The target was a bacterial phosphoribosyl-AMP cyclohydrolase.

Target sequence: MSRPTPRTPSPPPSSLDPAVAGRLKRNADGLVAAVAQQYDTGEVLMLGWMDDEALHRTLTTGRCTYWSRSRGEYWVKGDTSGHFQWVKSVALDCDGDTVLVKVDQVGAACHTGDRTCFDSGQLALDG

Starting nanobody, numbered sequentially along the chain: QVQLVESGGGSVQAGGSLRLSCAASGSLAEIGAVGWYRQAPGKQRELVAAIDNLGNAGYADFVKGRFTISRDNAKNTVYLQMNSLKPEDTAVYYCKARRVFLGRGYRVEEYWGQGTQVTVSS

Predicted starting complex, target first:
């Protein structure tokens, strides 16, 4: 007697342009890293994660949109805090496993109230 | 080319309400996000609220639930309902639209309206 083959979960549907989707090198969870950088100062604001649909929304709405690994949902940066991330440009890295999003960040990027998520976490260098 | 026309500004007493409209000349469904900005005399232009083409809305902290942004794609119009107005809300209000062109190099075009004056008297 054979058991039924377990079903593989389907990926969420996405409207992402297939030419863009074909360039992505996703991790085991179907995500790419997304680095948010202030477009004029060059400061690195935060790192988030995107699946195909989050990237699609970022490209088409002009509002930077991430996938929350812990909550299993999309979130649009600034909808709760008012600290919007307006998309200025989007680029893939050379391997396609990271997205650089140049943004106009309104106010603090971090939920801590800091301008960047790296402001309070400096590590000592040993030398 | 997208043209934006704001309307609905005017003078109102503190505590009053106004509804601003931003009418687009092209299909609003092809416009990714619309934001309302304001600029008081001697101040920098600041974001008030934004809504994207999926209906997600966000607000600046200083409006504190007094303003509501909405969009009506059938009328190609975005609205800003402003309640409990204060004298510090006095400013020229501008709408800005963003259109994203998918293709080689991905482009974003931004369009501004001419502005509409809101004056709140104490």
């Amino acid at each position: 007697m054979s058991r039924p083959t377990p079903r593989t979960p389907s990926p969420p549907p996405s409207s992402l342009d297939p030419a863009v989707a074909g360039r992505l090198k996703r991790n085991a969870d179907g995500l790419v890293a997304a680095v948010a950088q202030q477009y004029d100062t060059g400061e690195v604001l935060m790192l988030g994660w995107m699946d195909d649909e989050a990237l699609h929304r970022t490209l088409t709405t002009g509002r930077c949109t991430y996938w929350s690994r812990s909550r299993g949902e999309y979130w649009v940066k600034g909808d709760t805090s008012g600290h919007f991330q307006w998309v200025k440009s989007v680029a893939l890295d050379c391997d396609g496993d990271t997205v650089l999003v140049k943004v106009d960040q309104v106010g603090a990027a971090c939920h801590t109230g800091d301008r960047t998520c790296f402001d309070s976490g400096q590590l000592a260098l040993d030398g | 080319q997208v043209q934006l026309v704001e309307s609905g500004g005017g003078s109102v007493q503190a505590g009053g309400s106004l509804r601003l409209s931003c009418a687009a000349s092209g299909s609003l469904a092809e416009i990714g996000a619309v934001g309302w900005y304001r600029q008081a005399p001697g101040k920098q232009r600041e974001l008030v609220a934004a809504i994207d083409n999926l209906g997600n809305a966000g607000y600046a902290d200083f409006v504190k639930g007094r303003f509501t942004i909405s969009r009506d794609n059938a009328k190609n119009t975005v609205y800003l309902q402003m309640n409990s107005l204060k004298p510090e809300d006095t400013a020229v209000y501008y709408c800005k639209a963003r259109r994203v062109f998918l293709g080689r190099g991905y482009r974003v075009e931004e369009y501004w309206g001419q502005g509409t004056q809101v004056t709140v008297s104490s």

All structures, and every verdict on whether an edit helped, hurt or preserved binding, were computed rather than measured.

The first variant, V108->I in the binder's CDR3, was strongly disfavored by the calculation. Valine had only grazed the target's K88, yet with the slightly larger isoleucine the nanobody could not be placed reliably on the target. So faint a contact did not explain so large a drop.

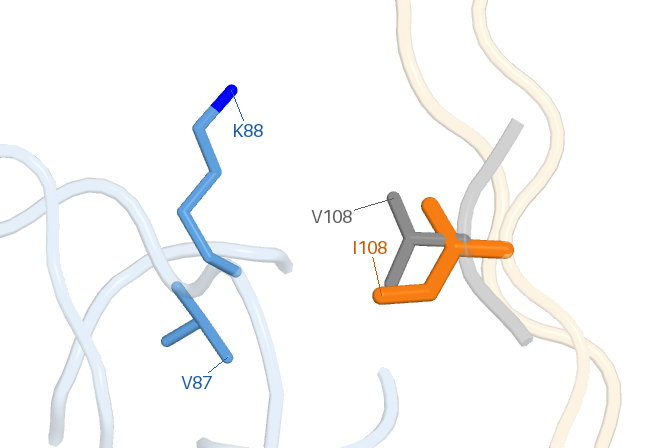
V108->I near target V87 and K88, with the old side chain in gray, the new one in orange and target residues in blue. Here and below, any dashes link polar atoms that lie close in one sampled model; the text goes by what most predictions agree on, which may be fewer bonds.

In CDR2, L54->E was heavily disfavored. Leucine had rested against R57 and T61 on a target helix, and glutamate gave no trustworthy complex. An acid might seem a natural partner for R57, but this spot probably depended on nonpolar contact with the arginine's stem and the threonine's methyl group.

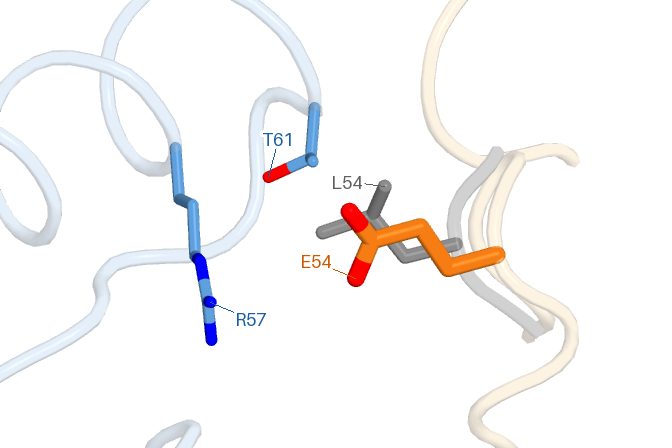
L54->E, overlaid on the parent's pose, with target R57 and T61.

The calculation favored R98->Q in CDR3, and this variant became the parent sequence. Arginine had lain against the target's W86 and hydrogen-bonded to the backbone of V87, but it also held a positive charge near K88 on the same strand. Neutral glutamine kept both contacts without that charge, which may have helped. Elsewhere, binder A33 met target R63, binder N53 bonded to the backbone of target T60, and binder K96 reached W86 as binder L47 left it.

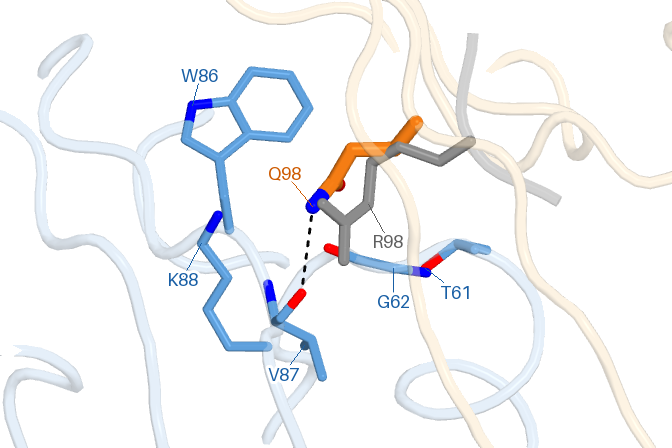
R98->Q among target T61, G62, W86, V87 and K88.

V100->T, also in CDR3, made little difference and was not kept. Valine had skimmed the target from L59 to G62, whereas the similarly shaped threonine settled against L59. Binder Q98 gained a hydrogen bond to the backbone of target G62, while binder N53 lost its bond to target T60, so the changes may have roughly canceled.

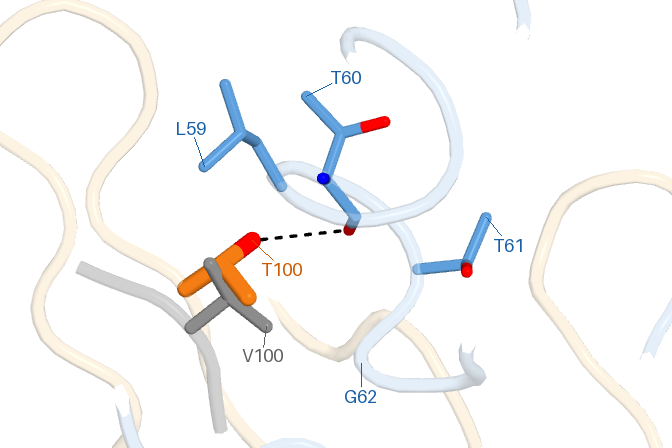
V100->T beside target residues L59 through G62.

Next came G58->Y in CDR2, which the calculation disfavored by a wide margin. Glycine had been just within reach of the target's D79 and F84, and no convincing binding mode emerged with tyrosine. There may have been no room for a ring, or the backbone may have needed glycine's flexibility.

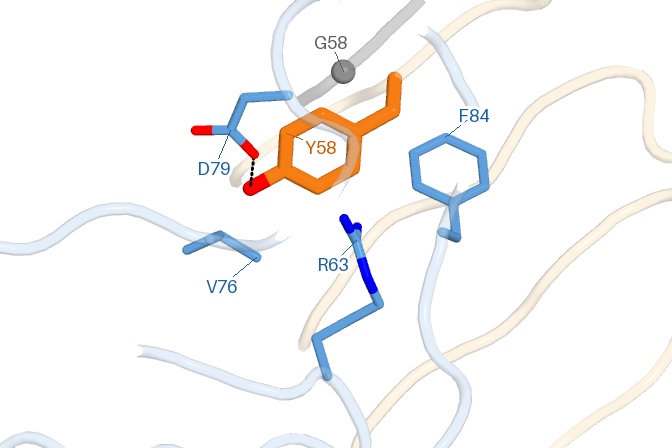
G58->Y with target R63, V76, D79 and F84.

The nearby edit N56->S was also strongly disfavored. Asparagine had leaned on V76 in a target strand, and with serine the binder's placement became uncertain. The shorter side chain plausibly fell short of that valine.

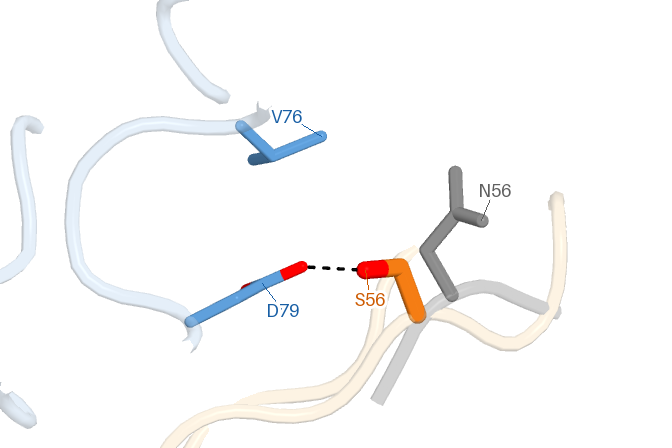
N56->S near target V76 and D79.

Reversing a CDR3 charge with E110->R was sharply disfavored. Glutamate had formed a salt bridge with the target's K88, although it also sat near the target's acidic D104. Arginine yielded no dependable complex, suggesting that the attraction to K88 mattered more than any repulsion from D104.

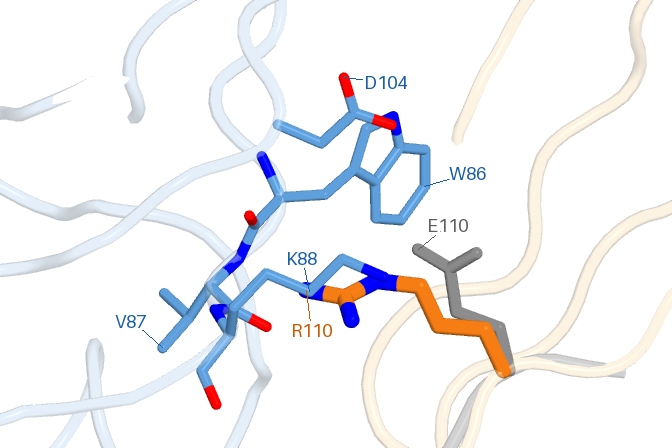
E110->R, overlaid on the parent's pose, with target W86, V87, K88 and D104.

The calculation strongly disfavored L102->Y in CDR3. Leucine had sat against T60 on the target helix, and the tyrosine variant could not be positioned with confidence. A longer, rigid ring with a polar tip may have fitted poorly there.

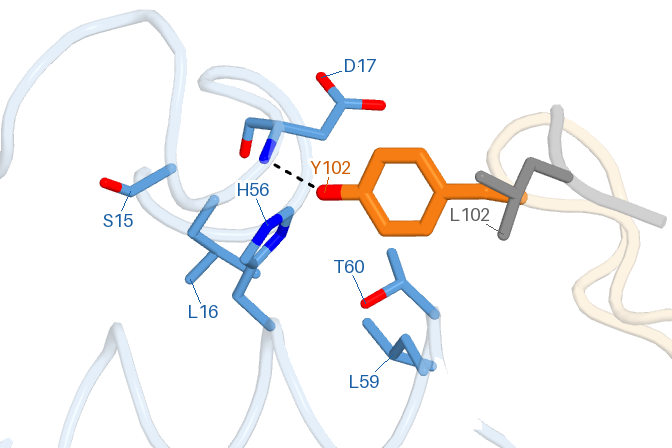
L102->Y with target residues including L16, H56, L59 and T60.

A33->S in CDR1 was favored and joined Q98 in the parent sequence. Alanine had made a backbone-to-backbone hydrogen bond with the target's T61 and touched its R63 and W86. Serine gave up R63, kept the rest and added a side-chain hydrogen bond to the T61 backbone, while binder V100 closed onto target T60. The hydroxyl probably helped by satisfying a backbone polar group with very little extra bulk.

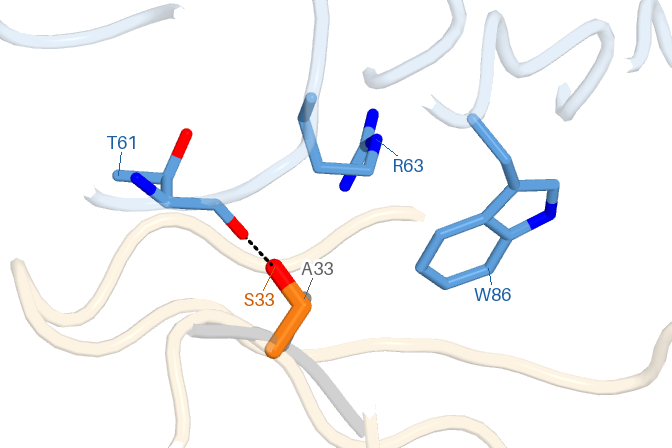
A33->S beside target T61, R63 and W86.

With N53->K in CDR2, the design was heavily disfavored. Asparagine had hydrogen-bonded to the backbone of target T60, and lysine left no reliable complex to inspect. Losing that bond was a plausible cause, as was bringing a positive charge toward a helix that already carried R57.

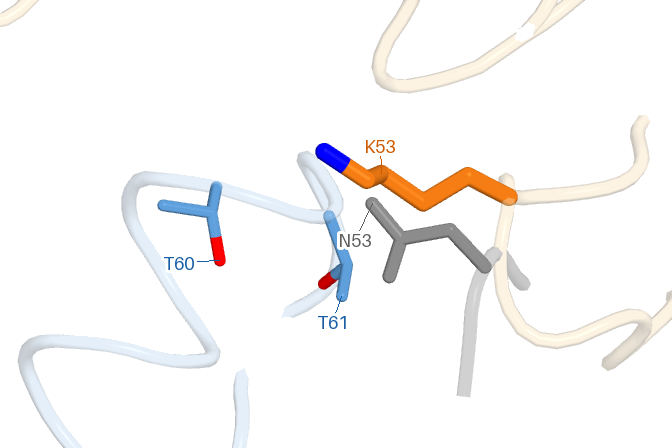
N53->K next to target T60 and T61.

Shortening a CDR3 side chain with Q98->N came out about even, so the parent sequence kept glutamine. Asparagine still touched the target's W86 but lost the contact with G62 and the hydrogen bond to V87, while binder Y106 picked up target S89. The V87 bond therefore seemed dispensable, at least with a neutral amide still against W86.

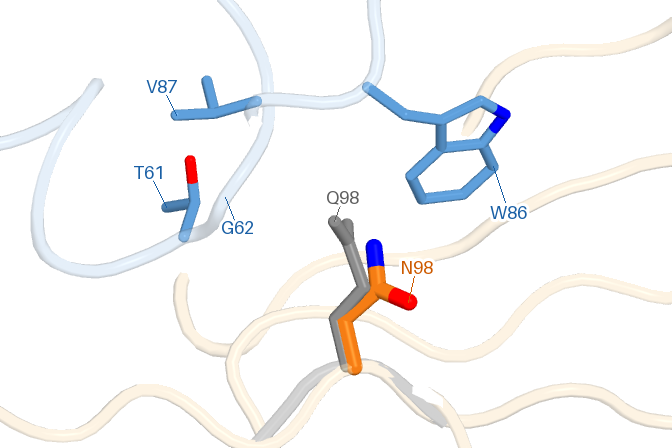
Q98->N with target T61, G62, W86 and V87.

Y59->F in CDR2 was favored by the calculation and was carried forward alongside S33 and Q98. Tyrosine had only brushed the target's D79, S81, G82 and F84. With phenylalanine, the binder's backbone hydrogen-bonded to the backbones of D79 and G82. Because the ring did not make these bonds, the benefit was probably indirect, with removal of the hydroxyl letting this stretch of chain sit more snugly.

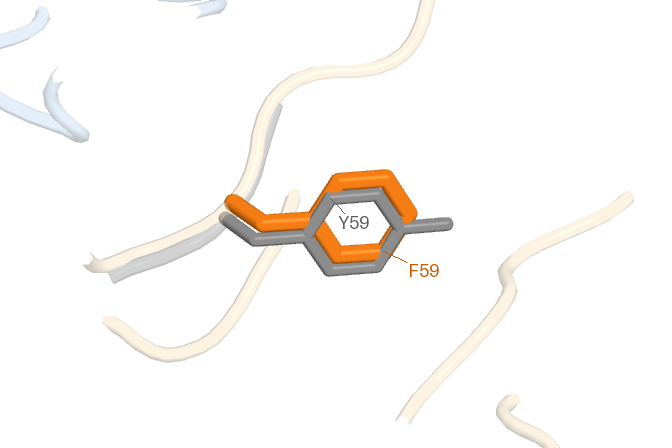
Y59->F, with no target residue close enough to be drawn.

In CDR1, G32->R was strongly disfavored. Glycine had made only glancing contact with the target's T60 and T61, and arginine produced no credible arrangement of the two proteins. A long, charged side chain may have crowded the end of the helix, where the binder's neighboring S33 made its hydrogen bonds.

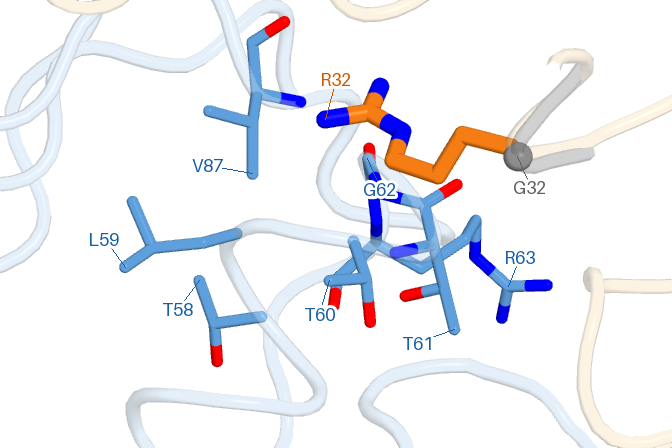
G32->R, overlaid on the parent's pose, with target T58 through R63 and V87.

The calculation disfavored the CDR2 edit L54->V by a large margin. Leucine's fit against target R57 and T61 again gave way to an uncertain complex. Since both glutamate and valine fared badly, being nonpolar was apparently not enough, and leucine's reach and shape likely mattered too.

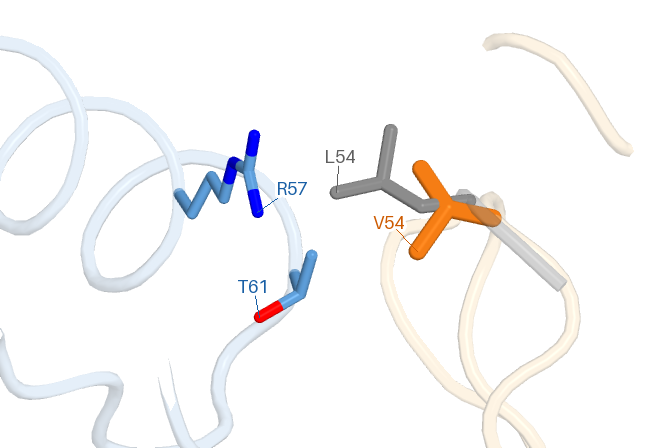
L54->V beside target R57 and T61.

Q98->R, which restored the starting CDR3 residue, was strongly disfavored. Arginine kept the contact with target W86 and the bond to V87, but no longer touched G62. The binder also lost L47's contact with G82, K96's contact with W86 and Y106's hydrogen bond to L59, though Y106 gained target S89. No close approach to the target's K88 appeared this time, so that repulsion could not be the whole explanation. In both comparisons with glutamine, K96 lay against W86 only when arginine was absent, hinting that arginine disturbed its neighbors.

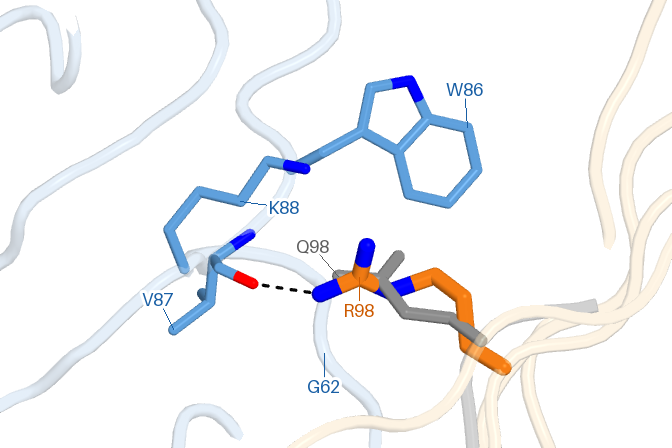
Q98->R among target G62, W86, V87 and K88.

The best design overall was A33->S/Y59->F/R98->Q. The calculation strongly favored it over the starting nanobody, although confidence in its predicted interface was only moderate.

Final sequence: QVQLVESGGGSVQAGGSLRLSCAASGSLAEIGSVGWYRQAPGKQRELVAAIDNLGNAGFADFVKGRFTISRDNAKNTVYLQMNSLKPEDTAVYYCKAQRVFLGRGYRVEEYWGQGTQVTVSS

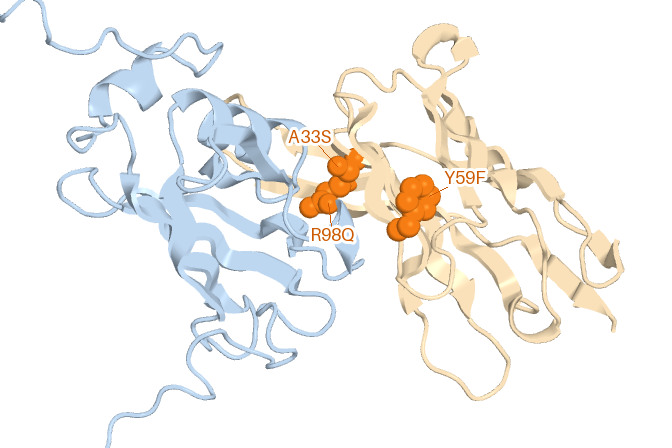
The whole final complex, with the target in pale blue, the binder in pale orange and the side chains of A33->S/Y59->F/R98->Q as orange spheres.

The predictions favored a binder that surrounded the target's W86 and held the helix running from R57 to T61. Binder S33, L47, A50, K96 and Q98 gathered around the tryptophan, and framework Y37 hydrogen-bonded to it. Binder S33, N53 and Y106 bonded to the helix backbone, while D52, L54 and V100 lay against that helix. Binder F59 added backbone bonds to target D79 and G82, and binder E110 paired with target K88.

Among the side chains tried on the binder, the predictions preferred a small hydrogen-bond donor at 33, phenylalanine at 59 and a neutral amide at 98, while position 100 accepted valine or threonine. They also favored keeping leucine at 54 and 102, asparagine at 53 and 56, valine at 108 and an acid at 110. For predicted binding, the things to avoid were bulky replacements for the glycines at 32 and 58, and long, positively charged side chains at 53, 98 or 110. Even conservative swaps at 54, 56 and 108 were strongly disfavored, though without a reliable complex the reasons remained tentative.